An antibody that binds the ribosomal silencing factor RsfS at the site considered here has to solve two problems on one surface. Much of the site is greasy, built from tryptophan, tyrosine, phenylalanine, leucine and isoleucine side chains that reward close burial. Set among them are acidic side chains and a loop with exposed backbone polar groups, which need charged or hydrogen-bonding partners. RsfS itself is known for binding the large ribosomal subunit and hindering its union with the small one. The structures and binding effects described here were all computed, and however plausible, none was measured.

Target, RsfS: MESLQFAKLISELTKIKKAYNIKIIDLKNVSNIADYFVICSADSDRQVKAIADEVDKNLIERGIKCFHREGYETLNWIIMDYFDVVLHIFRAESRNYYNLEKLWGDAPTINIPDN

The binder was an antibody Fv, with heavy chain HC and light chain LC, each numbered sequentially from its first residue.

Starting design: VH: EVQLQQSGAELVRPGASVKLSCTASGFFSRFPIEHWVKQRPEQGLEWIGRIMLLPGSEEYDPSFQGKATITADTSSNTAYLELSSLTSEDTAVYYCTRPMDPLVPADAYWGQGTSVTVSS VL: DIQMTQSPASLSASVGETVTITCRASGNRKRYSAWYQQKQGKSPQLLVYNTNKLADGVPSRFSGSGSGTQYSLKINSLQPEDFGSYYCQHGKFFFKMTFGGGTKLEVK

The predicted pose of the binder on its target:
């Protein structure tokens, strides 16, 4: 699966638990750390966890394992690293605080429509 | 222009504890993450752990679990490294570091180092 | 869990020579690598980040390269101020950072 298709799949999977403000950041010409970031927001710790669990479950069923997961113990900002694509699940306040979009502001972005 | 100012040298006895500080100045950071690195005399660099501003987000190398405790005071932009049950193995220079970008694991900003000497 | 092997552990060279230091990591396909210089009695300083990007103020005689599990730092035409210790480092985000064992570069 090409990395953009994978980023779009992950974006759709986050919607199952009502993630919002979903963006794909294209890093292919900016950084070696990943091809794409998928960034989304949630309004509660419970919702952050639900999004992470749903994405993990669906990708495991497709034979895709998460390489590394961070932030699952605190639920403010979860990172799920799938090598070429990295998913960031934020509480809304934490997303505004860290403002990754500004940090990578020169990278092309794709806004994924909310439901 | 980030400056990381560390506390002064420490001479301590075995079994004691010590708390080192690192204050960022001139740093206009929206993502304060800070790492601590140990360097024994004539030896390489060892990552101790890091702290993020959002509560409860600490990580330690397994070899420093129980030895090191990293805390921070966000109002003063100061991080702390506490070392407990000191032994001669803890004699080293301790650096605080910060990345240029919170998602880039490359530390552009290094404190001057704090020398800790554990004398028997 | 990344294991880092940096070689050589020490290296003797003359001013004007070109040297290469290597670092090999186990496992991970997507790697962020960096290189640091440490002069005697000083804090480490970032030389290279993102595999091949020079930090601000680093002379162009330094270059980084690499792919997969192997990364290199090359110093063209060594200058007297280039002698000291060099460390590679890998990591991903704010996860555990792993340093190579270091290379002491000494004047021949």
């Amino acid at each position: 699966m090409e990395s953009l298709q994978f980023a779009k799949l992950i974006s759709e999977l986050t919607k199952i638990k009502k993630a919002y403000n979903i963006k794909i950041i294209d890093l292919k010409n900016v950084s070696n750390i990943a091809d794409y970031f998928v960034i989304c927001s949630a309004d509660s710790d419970r919702q952050v966890k639900a999004i992470a669990d749903e994405v993990d479950k669906n990708l495991i069923e497709r034979g895709i394992k998460c390489f590394h997961r961070e932030g699952y113990e605190t639920l403010n900002w979860i990172i799920m690293d799938y090598f070429d694509v990295v998913l960031h699940i934020f509480r809304a306040e934490s997303r505004n605080y860290y403002n990754l979009e500004k940090l990578w502001g020169d990278a092309p972005t794709i806004n994924i429509p909310d439901n | 222009e980030v400056q990381l100012q560390q506390s002064g040298a420490e001479l301590v006895r075995p079994g004691a504890s010590v708390k080192l500080s690192c204050t960022a100045s001139g740093f206009f950071s929206r993502f304060p993450i800070e790492h601590w690195v140990k360097q024994r005399p004539e030896q390489g660099l060892e990552w101790i752990g890091r702290i993020m501003l959002l509560p409860g987000s600490e990580e330690y190398d397994p070899s420093f679990q129980g030895k090191a405790t990293i805390t921070a005071d966000t109002s003063s932009n100061t991080a702390y490294l506490e070392l407990s049950s000191l032994t001669s193995e803890d004699t080293a220079v301790y650096y605080c570091t910060r990345p240029m970008d919170p998602l880039v694991p490359a530390d552009a900003y290094w404190g001057q180092g704090t020398s800790v000497t554990v004398s028997s | 869990d990344i294991q880092m092997t940096q070689s050589p552990a020490s290296l003797s060279a003359s001013v004007g020579e070109t040297v290469t230091i290597t670092c090999r990591a186990s496992g991970n396909r997507k790697r962020y690598s960096a290189w640091y210089q440490q002069k005697q009695g000083k804090s480490p300083q970032l030389l290279v980040y993102n595999t091949n990007k020079l930090a601000d103020g680093v002379p162009s005689r330094f270059s980084g390269s690499g792919s997969g599990t192997q990364y290199s730092l090359k110093i063209n035409s060594l200058q007297p101020e280039d002698f000291g210790s060099y460390y590679c480092q890998h990591g991903k985000f704010f996860f555990k950072m792993t340093f190579g064992g270091g290379t002491k570069l000494e004047v021949k």

In the starting model, HC Phe31, Met52, Leu54 and Leu103 covered a hydrophobic patch around the target's Trp77, Tyr98 and Leu100, while HC Arg50 formed a salt bridge with the target's Glu70. On the other side, LC Phe93 filled a pocket lined by the target's Ile33, Phe37, Ile79 and Val86. LC Lys92 paired with the target's Asp81, and LC Asn50 and Thr51 hydrogen-bonded around the target's Asn32.

The first variant carried R29V in CDR1 of LC. Arg29 lay against the target's Phe83, at the edge of the interface. The predicted effect was strongly negative, and the starting design remained the current lead. The model gave no reliable placement for the variant, so its contacts could not be read. A likely reason is that valine, short and uncharged, could not replace the long arginine side chain over the phenylalanine ring.

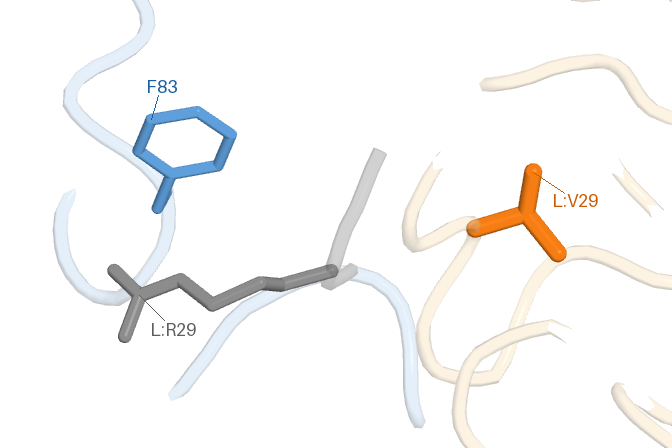
LC R29V beside the target's Phe83, with the variant laid onto the earlier design's pose; the old side chain is gray, the new one orange and the target blue. Here and below, any dashes link polar atoms that lie close in one sampled model; only those that persist from model to model count as bonds in the text.

Next came L103G in CDR3 of HC. Leu103 sat in the middle of the hydrophobic patch, touching the target's Phe37, Trp77 and Leu100. The predicted effect was negative, and the lead did not change. Gly103 made only slight contact with the target's Leu100 and Leu103, and LC Asn50 lost its packing against the target's Asn32. Glycine has no side chain to bury, which probably left the greasy patch poorly covered.

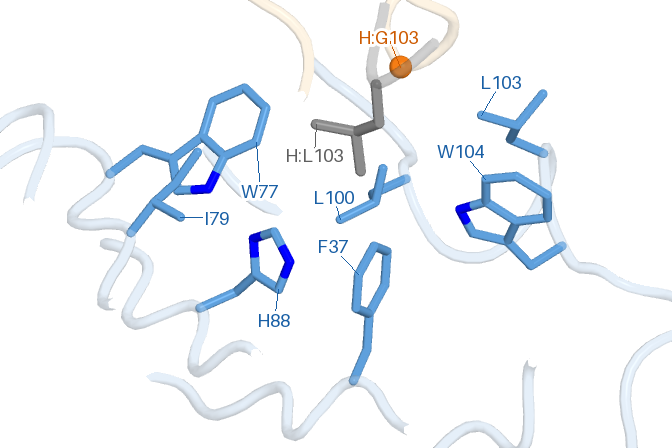
HC L103G among the target's Phe37, Trp77, Leu100 and Trp104.

In CDR2 of HC, the replacement L54Q was tried. Leu54 had rested on the target's Tyr98. The predicted effect was neutral, and the starting design was kept. Gln54 only grazed Tyr98, while LC Arg29 gained contact with the target's Phe67 and LC Asn50 lost its packing on Asn32. The leucine's contact may have been worth little here, or the gain elsewhere may have offset its loss.

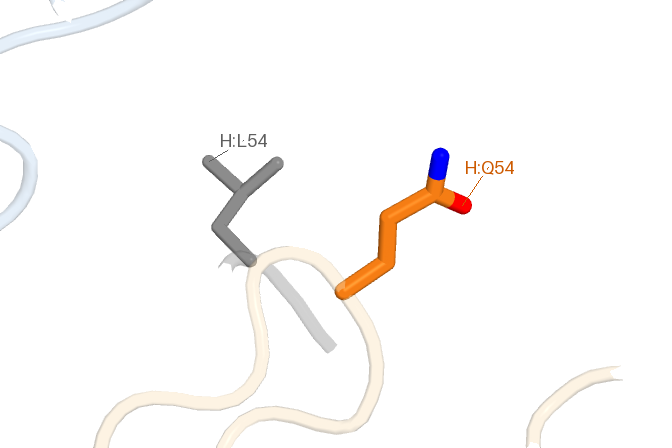
HC L54Q, with the old binder laid onto the new pose; no target residue is close enough to be drawn.

F31L altered CDR1 of HC, where Phe31 packed against the target's Trp77 and Tyr98. For this variant the predicted effect was negative, and it was set aside. Leu31 still met both aromatic residues, but HC Leu103 no longer reached the target's Phe37. That lost contact may have contributed, though the contacts did not fully explain the result.

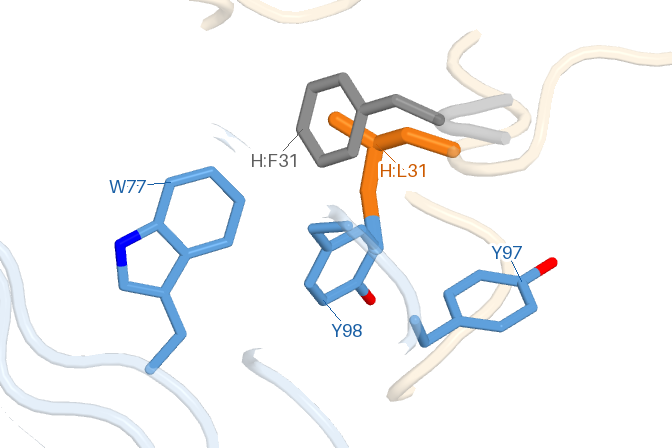
HC F31L beside the target's Trp77, Tyr97 and Tyr98.

The variant P55F changed the tip of CDR2 in HC. Pro55 had made only light contact with the target's Thr74 and Asn76. The predicted effect was positive, and P55F was carried forward in the new current lead. Phe55 lay across the target's Glu70, Gly71, Trp77 and Ile79. Nearby, HC Arg30 gained contact with Tyr98 and HC Leu54 with Trp77, although HC Met52 let go of Trp77 and LC Asn50 of Asn32. The likely gain was a large aromatic side chain buried against a hydrophobic surface that proline had left largely uncovered.

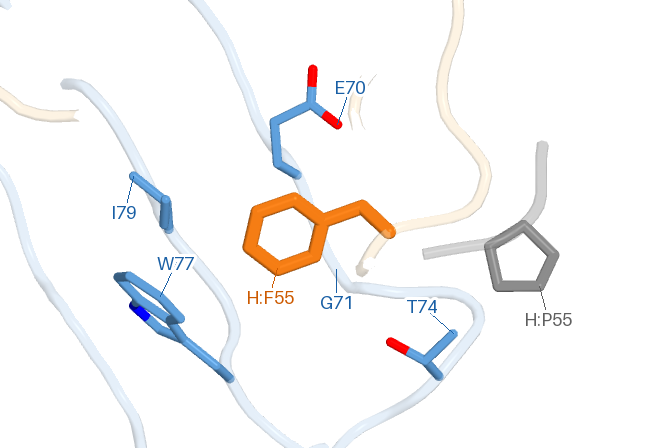
HC P55F near the target's Glu70, Gly71, Trp77 and Ile79, with the old binder laid onto the new pose.

The same position was then changed again, by F55N. Phe55 was now in contact with Glu70, Gly71, Trp77 and Ile79 of the target. The predicted effect was negative, so Phe55 stayed. Asn55 made only a glancing contact with Thr74, and the neighboring contacts of HC Arg30 with Tyr98 and HC Leu54 with Trp77 disappeared, as did that of HC Pro105 with the target's Ile33. A small polar side chain probably could not make up for the lost hydrophobic burial.

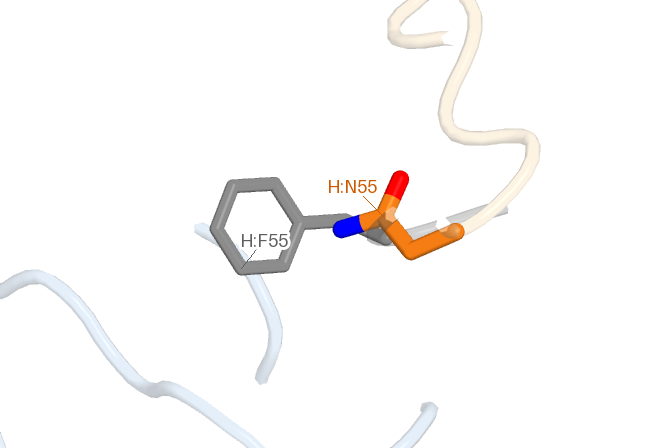
HC F55N, with the old binder laid onto the new pose; no target residue is close enough to be drawn.

R29I returned to CDR1 of LC, where Arg29 still covered the target's Phe83. The predicted effect was strongly negative, and the lead was unchanged. Again the model offered no trustworthy placement. Isoleucine is bulkier than valine but equally uncharged, which suggests that added greasy volume was not enough at this position.

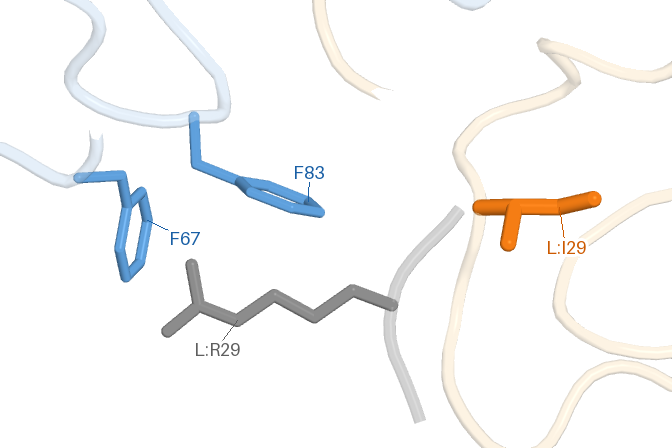
LC R29I near the target's Phe67 and Phe83, with the variant laid onto the earlier design's pose.

Another variant carried S57I in CDR2 of HC. In the current lead, Ser57 hydrogen-bonded to the target's Glu70. The predicted effect was strongly negative, and Ser57 was retained. No dependable pose emerged from which to read new contacts. Isoleucine's side chain cannot hydrogen-bond, so the replacement probably set a greasy group beside a carboxylate that had lost a polar partner.

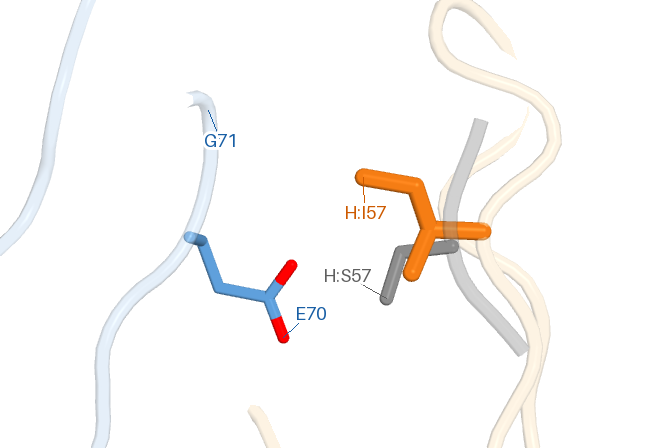
HC S57I beside the target's Glu70 and Gly71, with the variant laid onto the earlier design's pose.

K53F was placed in CDR2 of LC, where Lys53 made slight contact with the target's Val30. The predicted effect was negative, and the replacement was not kept. Phe53 found no lasting contact with the target. It probably left a large hydrophobic side chain without a surface to bury it.

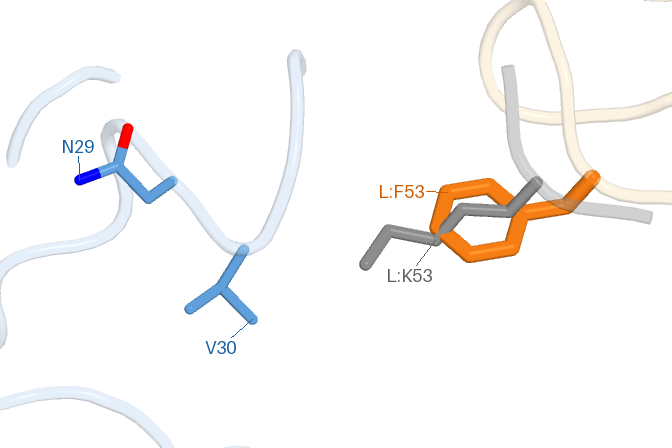
LC K53F near the target's Asn29 and Val30.

One variant joined changes in both chains, F31I in HC and F95P in LC. HC Phe31 packed against the target's Trp77 and Tyr98, and LC Phe95, in CDR3, against His68 and Glu70. The predicted effect was positive, and F31I/F95P entered the current lead together. Ile31 kept both aromatic contacts, whereas Pro95 held no steady contact. Elsewhere, the backbone of LC Arg31 gained a hydrogen bond to the target's Asn32, and LC Phe93 reached His88. Those gains may have outweighed the lost contacts of Phe95, but the two replacements were not tested apart and the credit cannot be divided.

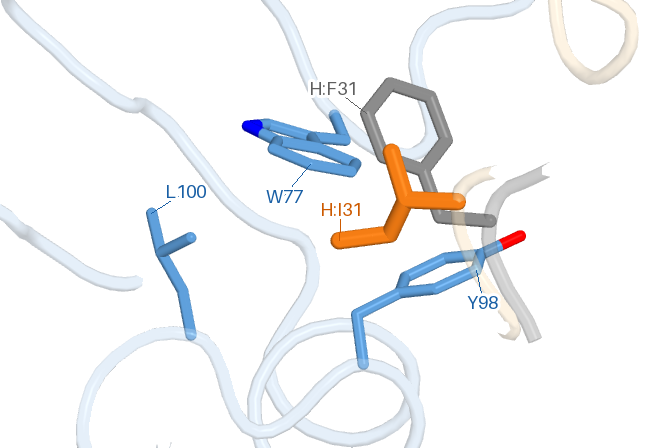
HC F31I, from the variant F31I/F95P, near the target's Trp77, Tyr98 and Leu100.

R29K/Y32I combined two replacements in CDR1 of LC. Arg29 touched the target's Phe83, and Tyr32 packed against Ile33. The predicted effect was strongly negative, and neither change was kept. Lys29 had no steady contact, while Ile32 touched Asn32 and Ile33. Side-chain hydrogen bonds from LC Asn50 to the backbone of Asn32, and from LC Lys92 to the backbones of Ile33 and Phe83, were also lost. Losing so many polar contacts probably hurt, but the pair does not show which replacement was responsible.

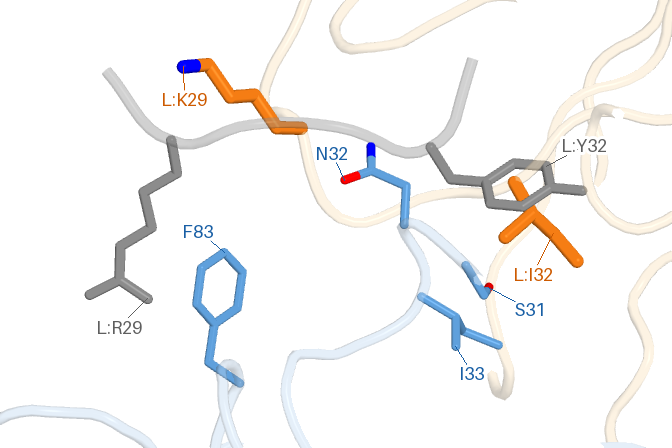
LC R29K/Y32I near the target's Ser31, Asn32, Ile33 and Phe83.

V104K changed CDR3 of HC, where Val104 made light contact with the target's Trp104. The predicted effect was positive, and V104K joined the current lead. Lys104 formed a salt bridge with the target's Asp106, hydrogen-bonded to the backbone of the target's Leu103, and packed along Leu103 and Trp104. The backbone of HC Leu103 also gained a hydrogen bond to Trp104. In exchange, HC Pro102 lost its contact with the target's Leu103, and LC Lys92 lost two hydrogen bonds to the target's backbone. The likely advantage was a long, positive side chain that could answer an acid while still covering greasy surface.

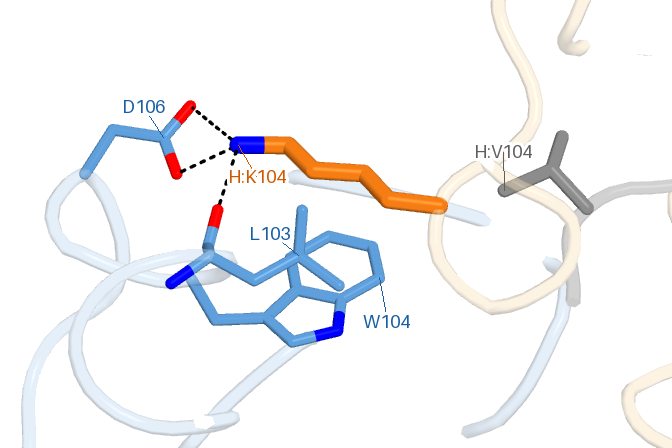
HC V104K near the target's Leu103, Trp104 and Asp106, with the old binder laid onto the new pose.

L103F in HC was then paired with K30R in LC. HC Leu103 packed against the target's Trp77 and Leu100, its backbone hydrogen-bonded to Trp104, and LC Lys30 lightly touched Asn32 and Phe83. The predicted effect was strongly negative, and the lead stood. Phe103 met Trp77, Ile79 and Leu100 but lost the backbone hydrogen bond, and Arg30 kept only a light touch on Phe83. LC Lys92 and Phe93 also lost contacts with the loop at Asn32 and Ile33. The larger ring may have disturbed a close fit, though this pair alone could not assign the blame.

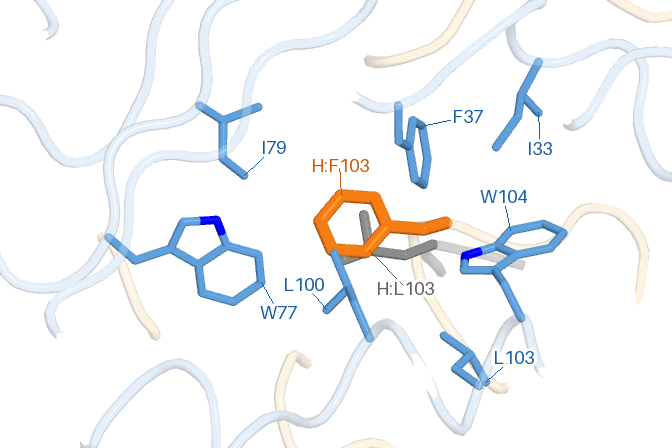
HC L103F, from the variant L103F/K30R, among the target's Phe37, Trp77, Ile79 and Leu100.

Another pairing was L103F in HC with F94L in LC. HC Leu103 had the contacts just described, and LC Phe94 packed against the target's His68 and Glu70. The predicted effect was strongly negative, and both original residues stayed. Phe103 touched Trp77, Leu100 and Trp104, and Leu94 kept the contacts of Phe94. However, HC Lys104 lost its salt bridge with Asp106, a plausible cost, although the pair could not show which replacement caused it.

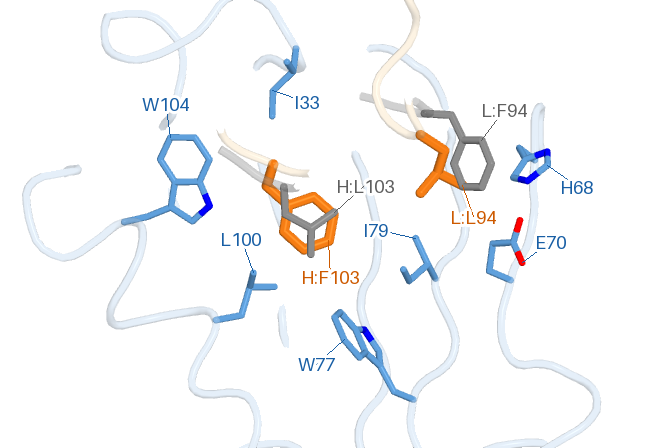
HC L103F and LC F94L among the target's His68, Glu70, Trp77 and Leu100.

K30R was also tried by itself in LC, where Lys30 made light contact with the target's Asn32 and Phe83. The predicted effect was strongly negative, and Lys30 was kept. Arg30 only brushed Phe83, and LC Lys92 lost both its packing on Ile33 and its hydrogen bond to the backbone of Asn32. Because the positive charge was preserved, charge alone cannot explain the result; the bulkier head group may have disturbed its neighbors.

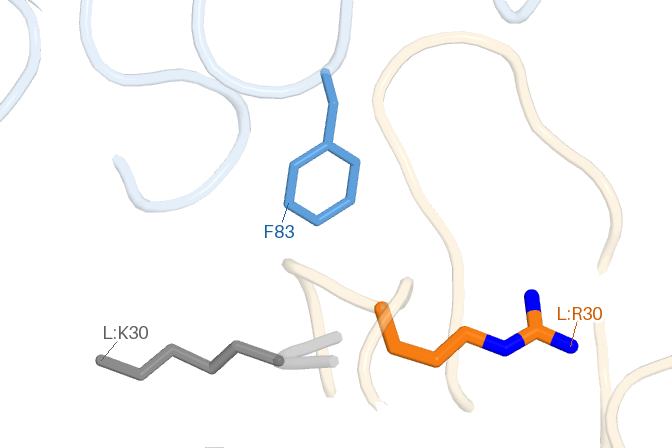
LC K30R beside the target's Phe83, with the old binder laid onto the new pose.

L103F was likewise tested alone in HC, where Leu103 touched Trp77 and Leu100 and its backbone hydrogen-bonded to Trp104. The predicted effect was strongly negative, and Leu103 remained. Phe103 packed against Trp77 and Ile79, but its contact with Leu100 and the backbone hydrogen bond were gone, as was HC Pro105's contact with Ile33. Phenylalanine was probably too large for a place that leucine filled well.

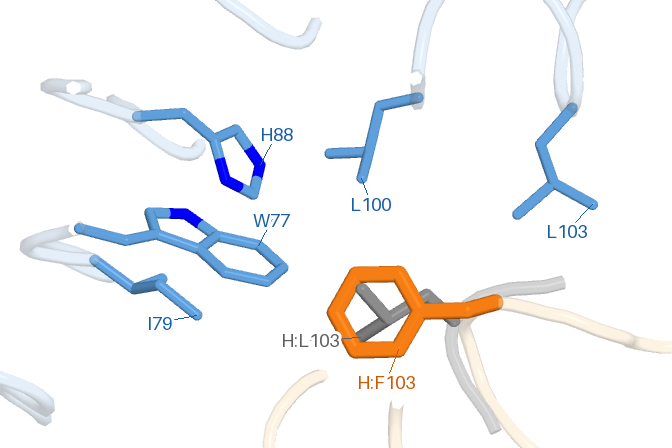
HC L103F among the target's Trp77, Ile79, Leu100 and Leu103.

The best design overall was therefore the lead established with V104K, which carried P55F, F31I and V104K in HC and F95P in LC. Its predicted improvement over the starting design was large, and its interface was modelled with confidence.

Final design: VH: EVQLQQSGAELVRPGASVKLSCTASGFFSRIPIEHWVKQRPEQGLEWIGRIMLLFGSEEYDPSFQGKATITADTSSNTAYLELSSLTSEDTAVYYCTRPMDPLKPADAYWGQGTSVTVSS VL: DIQMTQSPASLSASVGETVTITCRASGNRKRYSAWYQQKQGKSPQLLVYNTNKLADGVPSRFSGSGSGTQYSLKINSLQPEDFGSYYCQHGKFFPKMTFGGGTKLEVK

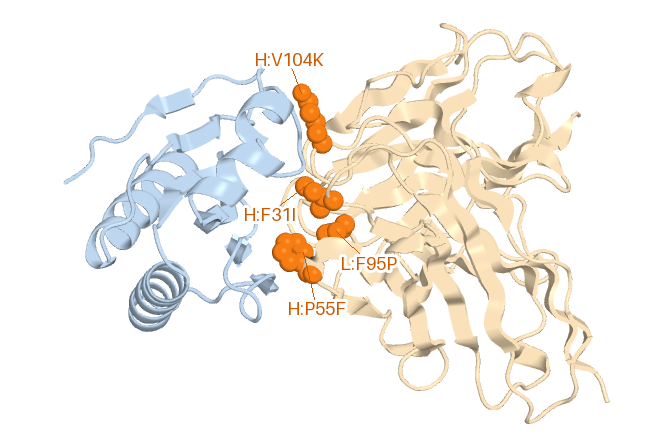
The whole final complex, with the target pale blue, the binder pale orange and the side chains that differ from the start shown as orange spheres.

Taken together, the predictions favored a binder that buried the target's aromatic patch and met its acids with well-placed polar groups. HC position 55 favored a large aromatic side chain over Trp77 and Ile79; proline and asparagine both fared worse. HC 103 favored leucine, since glycine left too little to bury and phenylalanine was apparently too big. HC 57 favored serine beside Glu70 over greasy isoleucine, and HC 104 favored lysine, which could reach Asp106. In LC, position 29 favored arginine over valine or isoleucine; lysine also failed there, but only alongside Y32I. Position 30 favored lysine over arginine, and position 53 favored lysine over an unburied phenylalanine.

Other positions were less settled. HC 54 accepted leucine or glutamine about equally in the starting design. At HC 31, leucine fared worse than phenylalanine, while isoleucine appeared only in a successful pair with LC F95P, so neither half of that pair has a proven value. LC Phe93 in its hydrophobic pocket and HC Arg50 beside Glu70 looked important in the models but were never varied. The predictions advised against greasy side chains beside acids, large ones without a surface to cover, and extra bulk where the fit was already close.